# Side-chain swaps in a minibinder for a DUF4387 domain-containing protein

The target is a DUF4387 domain-containing protein from Alphaproteobacteria.

Target sequence: MGRLGDAVRAVRSKNAGPFMVTVDIFCDTDAAFQWVNAAVSTAAVARLYRVDPERVGRYELPEIRAVKFSFPRPVPQGSRGDRDMHGAQWAVLLAEAEFEEPGQ

Starting binder, the first parent: SMRYLIDFIADDDGGESSQTLALAAAQLLRNYGSQLPPEVREAIQLFVIQVQENAQSDDPNDPDDRRTLRYLLRRLQRALRRFRREEQQ

Every structure here, and every gain, loss or neutral effect, is computed rather than measured.

## The faces of helices 3 and 4

Variant R78M gives predicted affinity about level with the parent. Binder R78, on helix 4, only grazes target E63, and methionine finds no lasting contact. The charge appears to contribute little in this design. The parent stays.

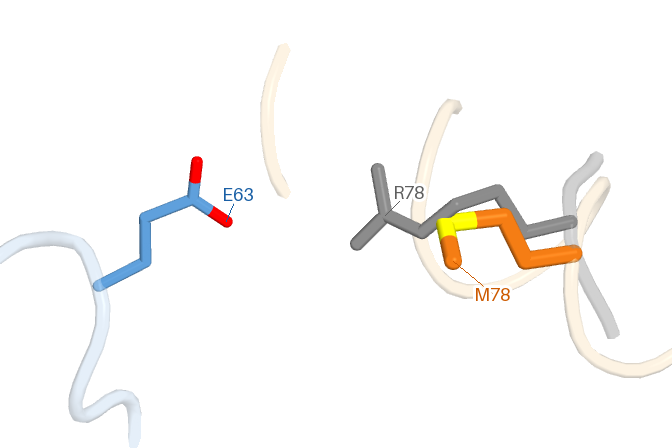
R78M beside target E63, with the old side chain in gray, the new one in orange and the target in blue. Each close-up shows one of several predicted models, with close polar atoms joined by dashes; the text goes by what most predictions agree on, which may be fewer bonds.

For Q52M/E53T/Q56G, on helix 3, predicted affinity is essentially flat. Binder M52 rests against target A16 as the glutamine does. T53 still touches target K14 but gives up the glutamate's hydrogen bond to target T22 and salt bridge to K68, while G56 lets go of target N15, G17 and Q77. In exchange, a negative charge leaves the vicinity of target D24, and binder D62 gains a salt bridge to target K14. These effects may cancel. The swaps are not kept.

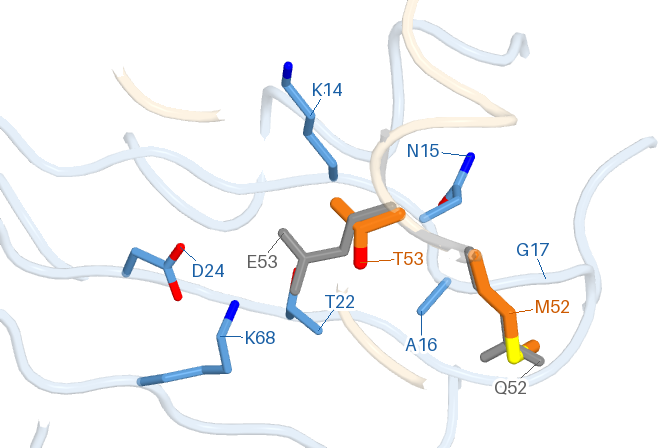
E53T and Q52M with target K14, A16, T22, D24 and K68.

Grafting Q45A/Q52E/R67A onto the parent loosens its predicted grip. On helix 3, A45 loses a faint contact with target Y59, and E52 only skims target A16 and G17, whereas glutamine packs against A16. On helix 4, A67 removes a positive charge near target R9 but also gives up contact with target I64. Lost packing may outweigh the relief from repulsion, though no swap is tested alone. The parent stays.

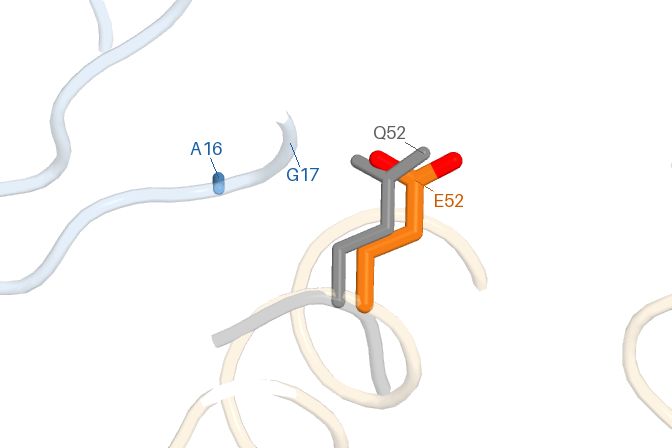
Q52E beside target A16 and G17.

The predicted affinity conferred by Y71P trails far behind the parent's. Binder Y71, on helix 4, lies against target L61, E63 and I64, where a strand runs into a loop. The variant cannot be placed reliably on the target. Proline removes the broad ring and lacks the backbone NH that a helix uses for hydrogen bonding, so both packing and helix shape probably suffer. The swap is dropped.

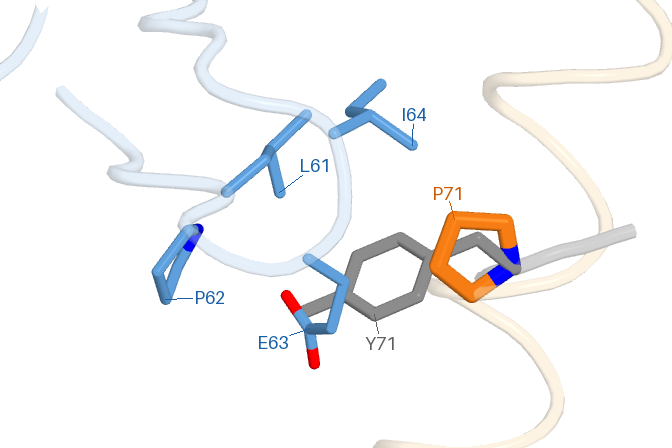
Y71P with target L61, P62, E63 and I64.

Computed for L46K: much weaker binding than the parent. Binder L46, on helix 3, nestles against target Y59 and L61, and with lysine no dependable binding geometry emerges. A likely cause is the cost of putting a charge into a nonpolar contact, with the target's own K68 nearby. Leucine stays.

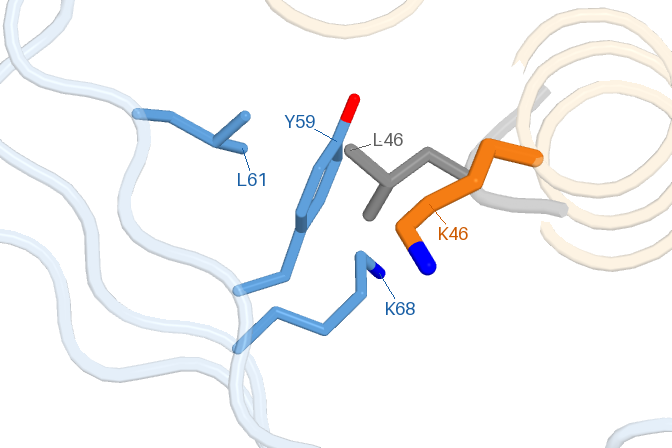
L46K with target Y59, L61 and K68.

## The connecting loop and the start of helix 4

Variant D58N/D62P/L72R brings a large predicted loss of affinity. In the parent's loop, D58 brushes target H86 and D62 forms a salt bridge with target R12, while L72 on helix 4 lightly meets target L61. The variant's placement is uncertain. Proline cannot keep the salt bridge and restricts the loop, and arginine puts a charge at a hydrophobic position. Either could matter, and the set is discarded.

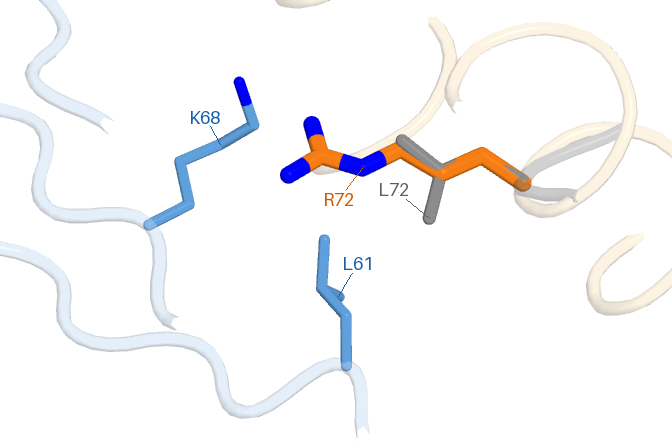
L72R, laid onto the parent's pose, with target L61 and K68.

For D64N, predicted affinity is down. Binder D64, early in helix 4, forms salt bridges with target R9 and R12 and leans on target F26. Asparagine keeps the F26 contact and a hydrogen bond to R9, but the salt bridges go, and new packing of binder D58 against target H86 does not compensate. Because the two side chains are nearly the same size, the charge itself seems to be what suits this basic patch. Aspartate stays.

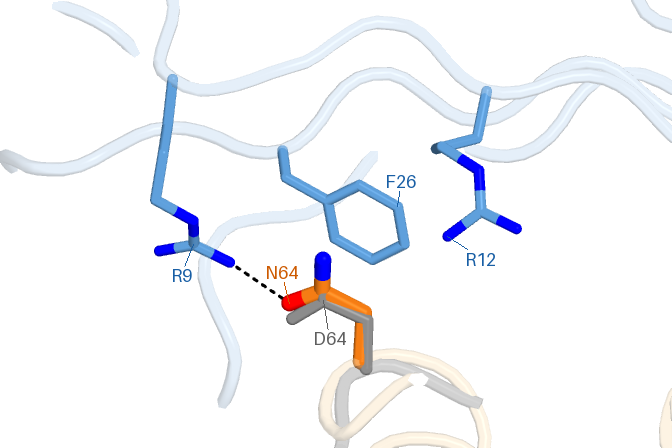
D64N with target R9, R12 and F26.

## Helix 3 and its neighbors across the target's strands

Grafting E42H/L46I/R67Y onto the parent is predicted to loosen its hold greatly. Binder H42 retains only a trace of the glutamate's packing against target Y59. I46 keeps target Y59 but trades L61 for K68, and Y67 on helix 4 loses target I64. Both variants that replace binder R67 lose that contact and fare worse, which hints that its long side chain is useful, but both carry other swaps. The parent stays.

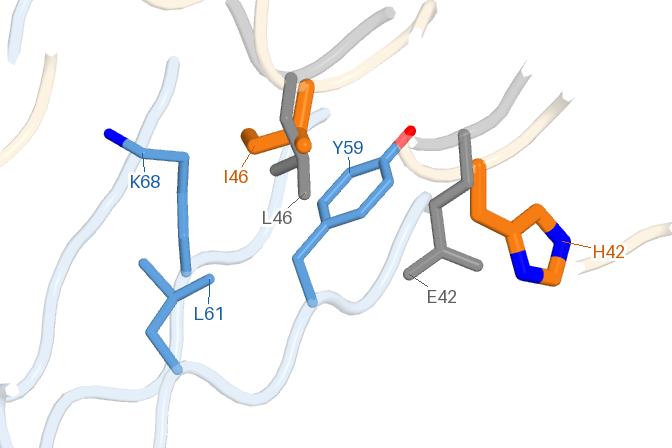
L46I and E42H with target Y59, L61 and K68.

The affinity expected from Q56K/D65W/T68Y falls far short of the parent's. In the parent, Q56 touches target N15 and hydrogen-bonds to target Q77 and the G17 backbone. On helix 4, D65 pairs with target K14 and T68 sits against target I64. No reliable complex is found for the variant. Losing the salt bridge while fitting large rings where short side chains sit plausibly disrupts the fit. None is kept.

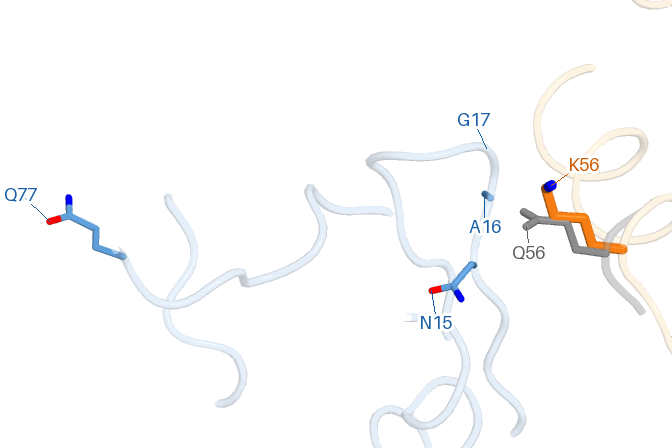
Q56K with target N15, A16, G17 and Q77.

Computed for E53F/T68V/R78I: far weaker binding. Binder E53 occupies a polar site among target K14, T22, D24 and K68, while binder T68 meets target I64 and R78 just reaches target E63. The new contacts are too uncertain to read. Since an earlier variant tolerates threonine at binder position 53, a bulky ring among charged groups is a likelier problem than the missing salt bridge alone, though the other swaps may contribute. The parent stays.

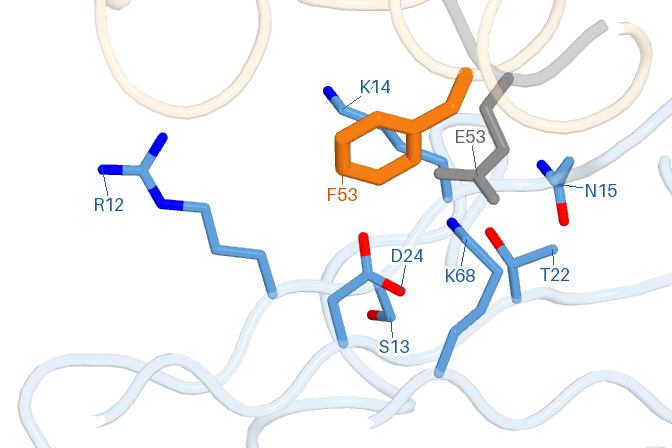
E53F among target K14, T22, D24 and K68.

Variant I49M yields a large predicted gain in affinity. Binder I49, on helix 3, lies near target A16, T22, Y59, K68 and S70 without settling against any of them. Methionine packs against target Y59 and S70, and binder L46 picks up target K68. The longer, unbranched, flexible side chain probably fills space that isoleucine leaves open. I49M is carried forward in the new parent.

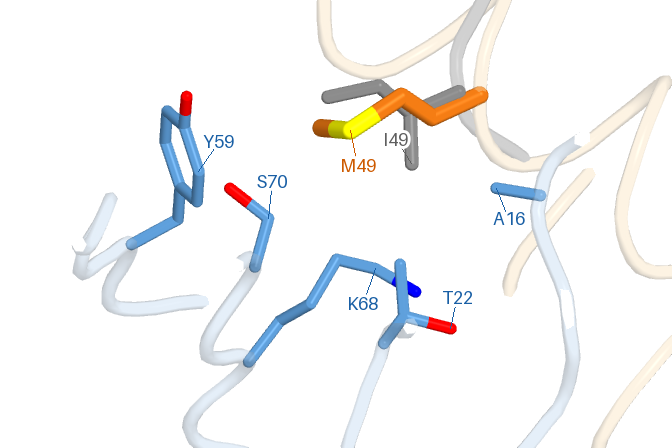
I49M with target A16, T22, Y59, K68 and S70.

For Q52I/Y71W/R74E, predicted affinity drops below that of the new parent. Binder I52 preserves the contact with target A16. On helix 4, W71 holds target E63 and I64 but loses L61, and E74 gives up the arginine's glancing contact with target E63. Binder M49 gains target T22. A poorer ring fit or an added negative charge near the target's acidic loop could explain the decline. The swaps are dropped.

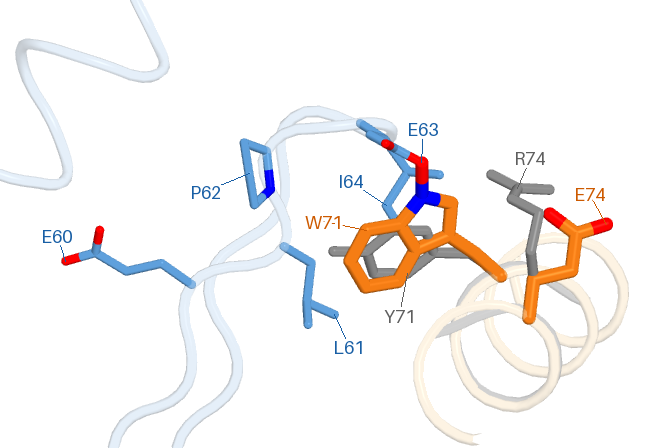
Y71W and R74E with target E60, L61, P62, E63 and I64.

Grafting E53H/Q56T/R75Y onto the parent sharply weakens its modelled grip. The swaps replace the binder's partners for target K68 and T22 (E53), for target N15 (Q56) and for the backbone of target E60 (R75, on helix 4). The variant has no trustworthy placement. A ring at position 53 is again a suspect, as is losing the arginine's hydrogen bond. The parent stays.

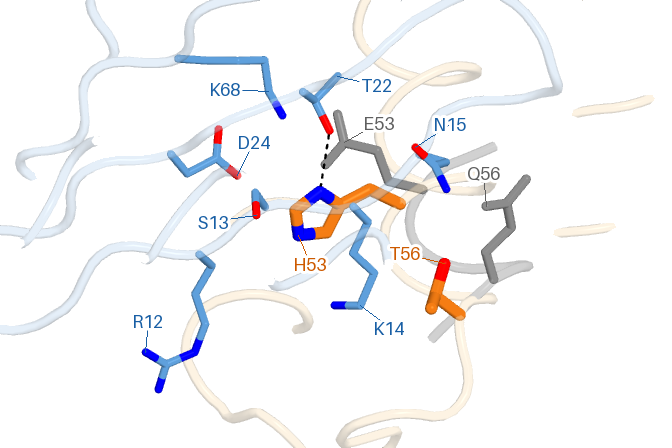
E53H and Q56T with target K14, N15, T22, D24 and K68.

The predicted affinity of E53Y/Q56K/Y71F lies far below the parent's. Binder position 53 loses the charge that pairs with target K68, lysine replaces the glutamine beside target N15, and the ring facing target L61, E63 and I64 loses its hydroxyl. Where the variant would sit is unresolved. Every variant with a ring at position 53 fares very poorly, which suggests crowding, although none isolates that swap. This set is also discarded.

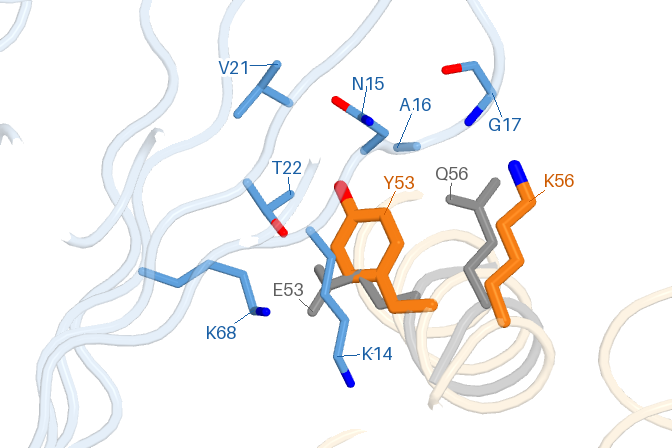
E53Y and Q56K with target K14, N15, G17, T22 and K68.

Computed for Q45H/Q56D/S57G: tighter binding than the parent. On helix 3, binder Q45 only grazes target Y59, whereas histidine both packs against it and hydrogen-bonds to it. D56 keeps the contact with target N15, and G57, in the loop, sheds a faint one with target K14. Binder M49 shifts from target Y59 to T22, and binder L46 loses target L61. The histidine's polar ring is a plausible source of the gain, but the credit cannot be divided. All three swaps enter the parent.

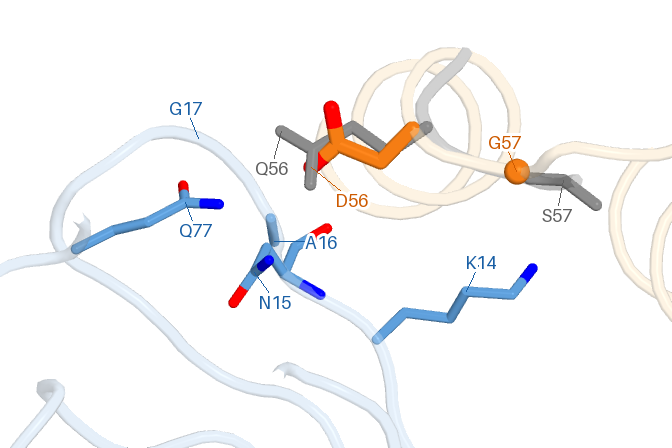
Q56D and S57G with target K14, N15, A16, G17 and Q77.

## Helix 2 and the end of helix 4

Variant A22G comes out near parity with the parent in predicted affinity. Neither alanine nor glycine at this helix 2 position keeps contact with the target. Binder M49 moves from target T22 back to Y59, which suggests that it has comparable ways to lie in its site. The parent stays.

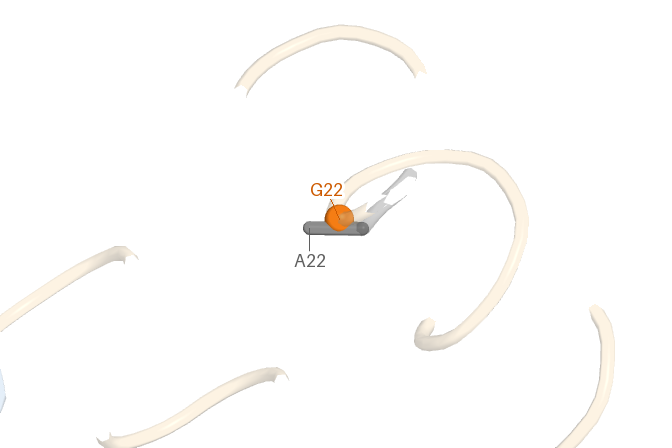
A22G, with no target residue close enough to draw.

For S34D/R82A/Q88A, predicted affinity reads about flat. Binder position 34 on helix 2 and positions 82 and 88 on helix 4 have no persistent target contact before or after, which probably explains why the changes in charge matter little. Binder M49 loses target T22 without evident cost. The swaps are not kept.

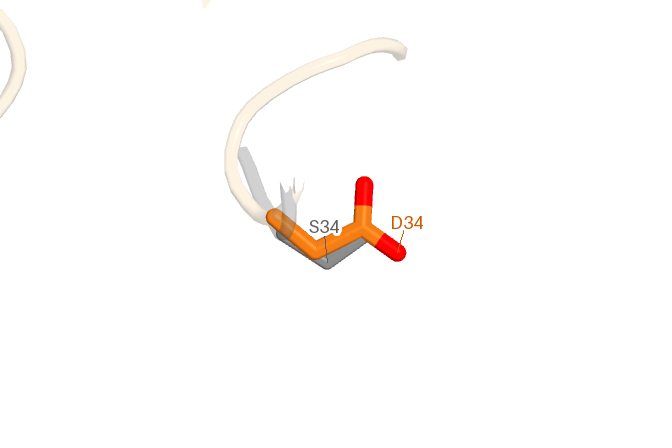
S34D, with no target residue close enough to draw.

## The whole interface

The best design carries Q45H/I49M/Q56D/S57G. It is predicted to bind far better than the starting binder, and its interface is modelled with confidence.

Final binder sequence: SMRYLIDFIADDDGGESSQTLALAAAQLLRNYGSQLPPEVREAIHLFVMQVQENADGDDPNDPDDRRTLRYLLRRLQRALRRFRREEQQ

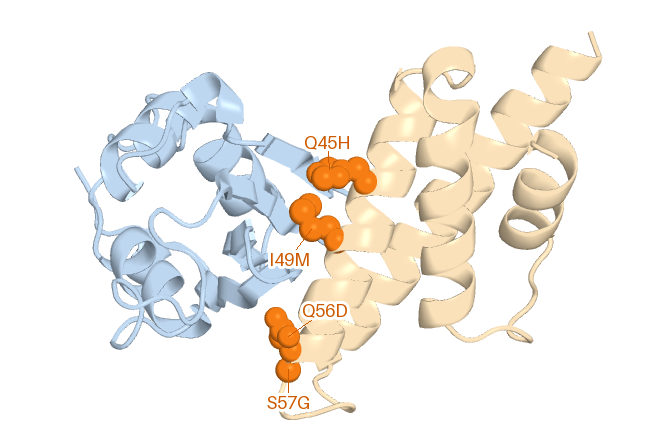
The final complex, with the target in pale blue, the binder in pale orange and the side chains that differ from the start as orange spheres.

The predictions favor close packing of binder helix 3 against the target's strands. The clearest preference is for methionine over isoleucine at position 49, which in the final design meets target A16, T22 and S70. Binder position 46 favors a nonpolar side chain such as leucine beside target Y59 and K68. Binder E42 and H45 also engage target Y59, though H45 is supported only in company with D56 and G57. At binder position 53, a modest polar side chain appears to suit the site by target K14, T22 and K68.

Along the loop and helix 4, the predictions favor acids facing the target's R9, R12 and K14. The evidence is direct for binder D64 and comes only from combined swaps for D62 and D65. Binder Y71 supplies a ring against target L61, E63 and I64, flanked by binder R67, T68 and R75. Binder R78 pairs with target E63 in the final model, although replacing it in the starting design is neutral.

The predictions argue against lysine at binder position 46, proline at 71 and loss of the charge at 64. Less directly, they disfavor rings at 53 and bulky replacements at 65 and 68. The swaps tried away from the interface change little, while the largest predicted gain comes from lengthening a side chain that is surrounded by target residues yet hardly touches them.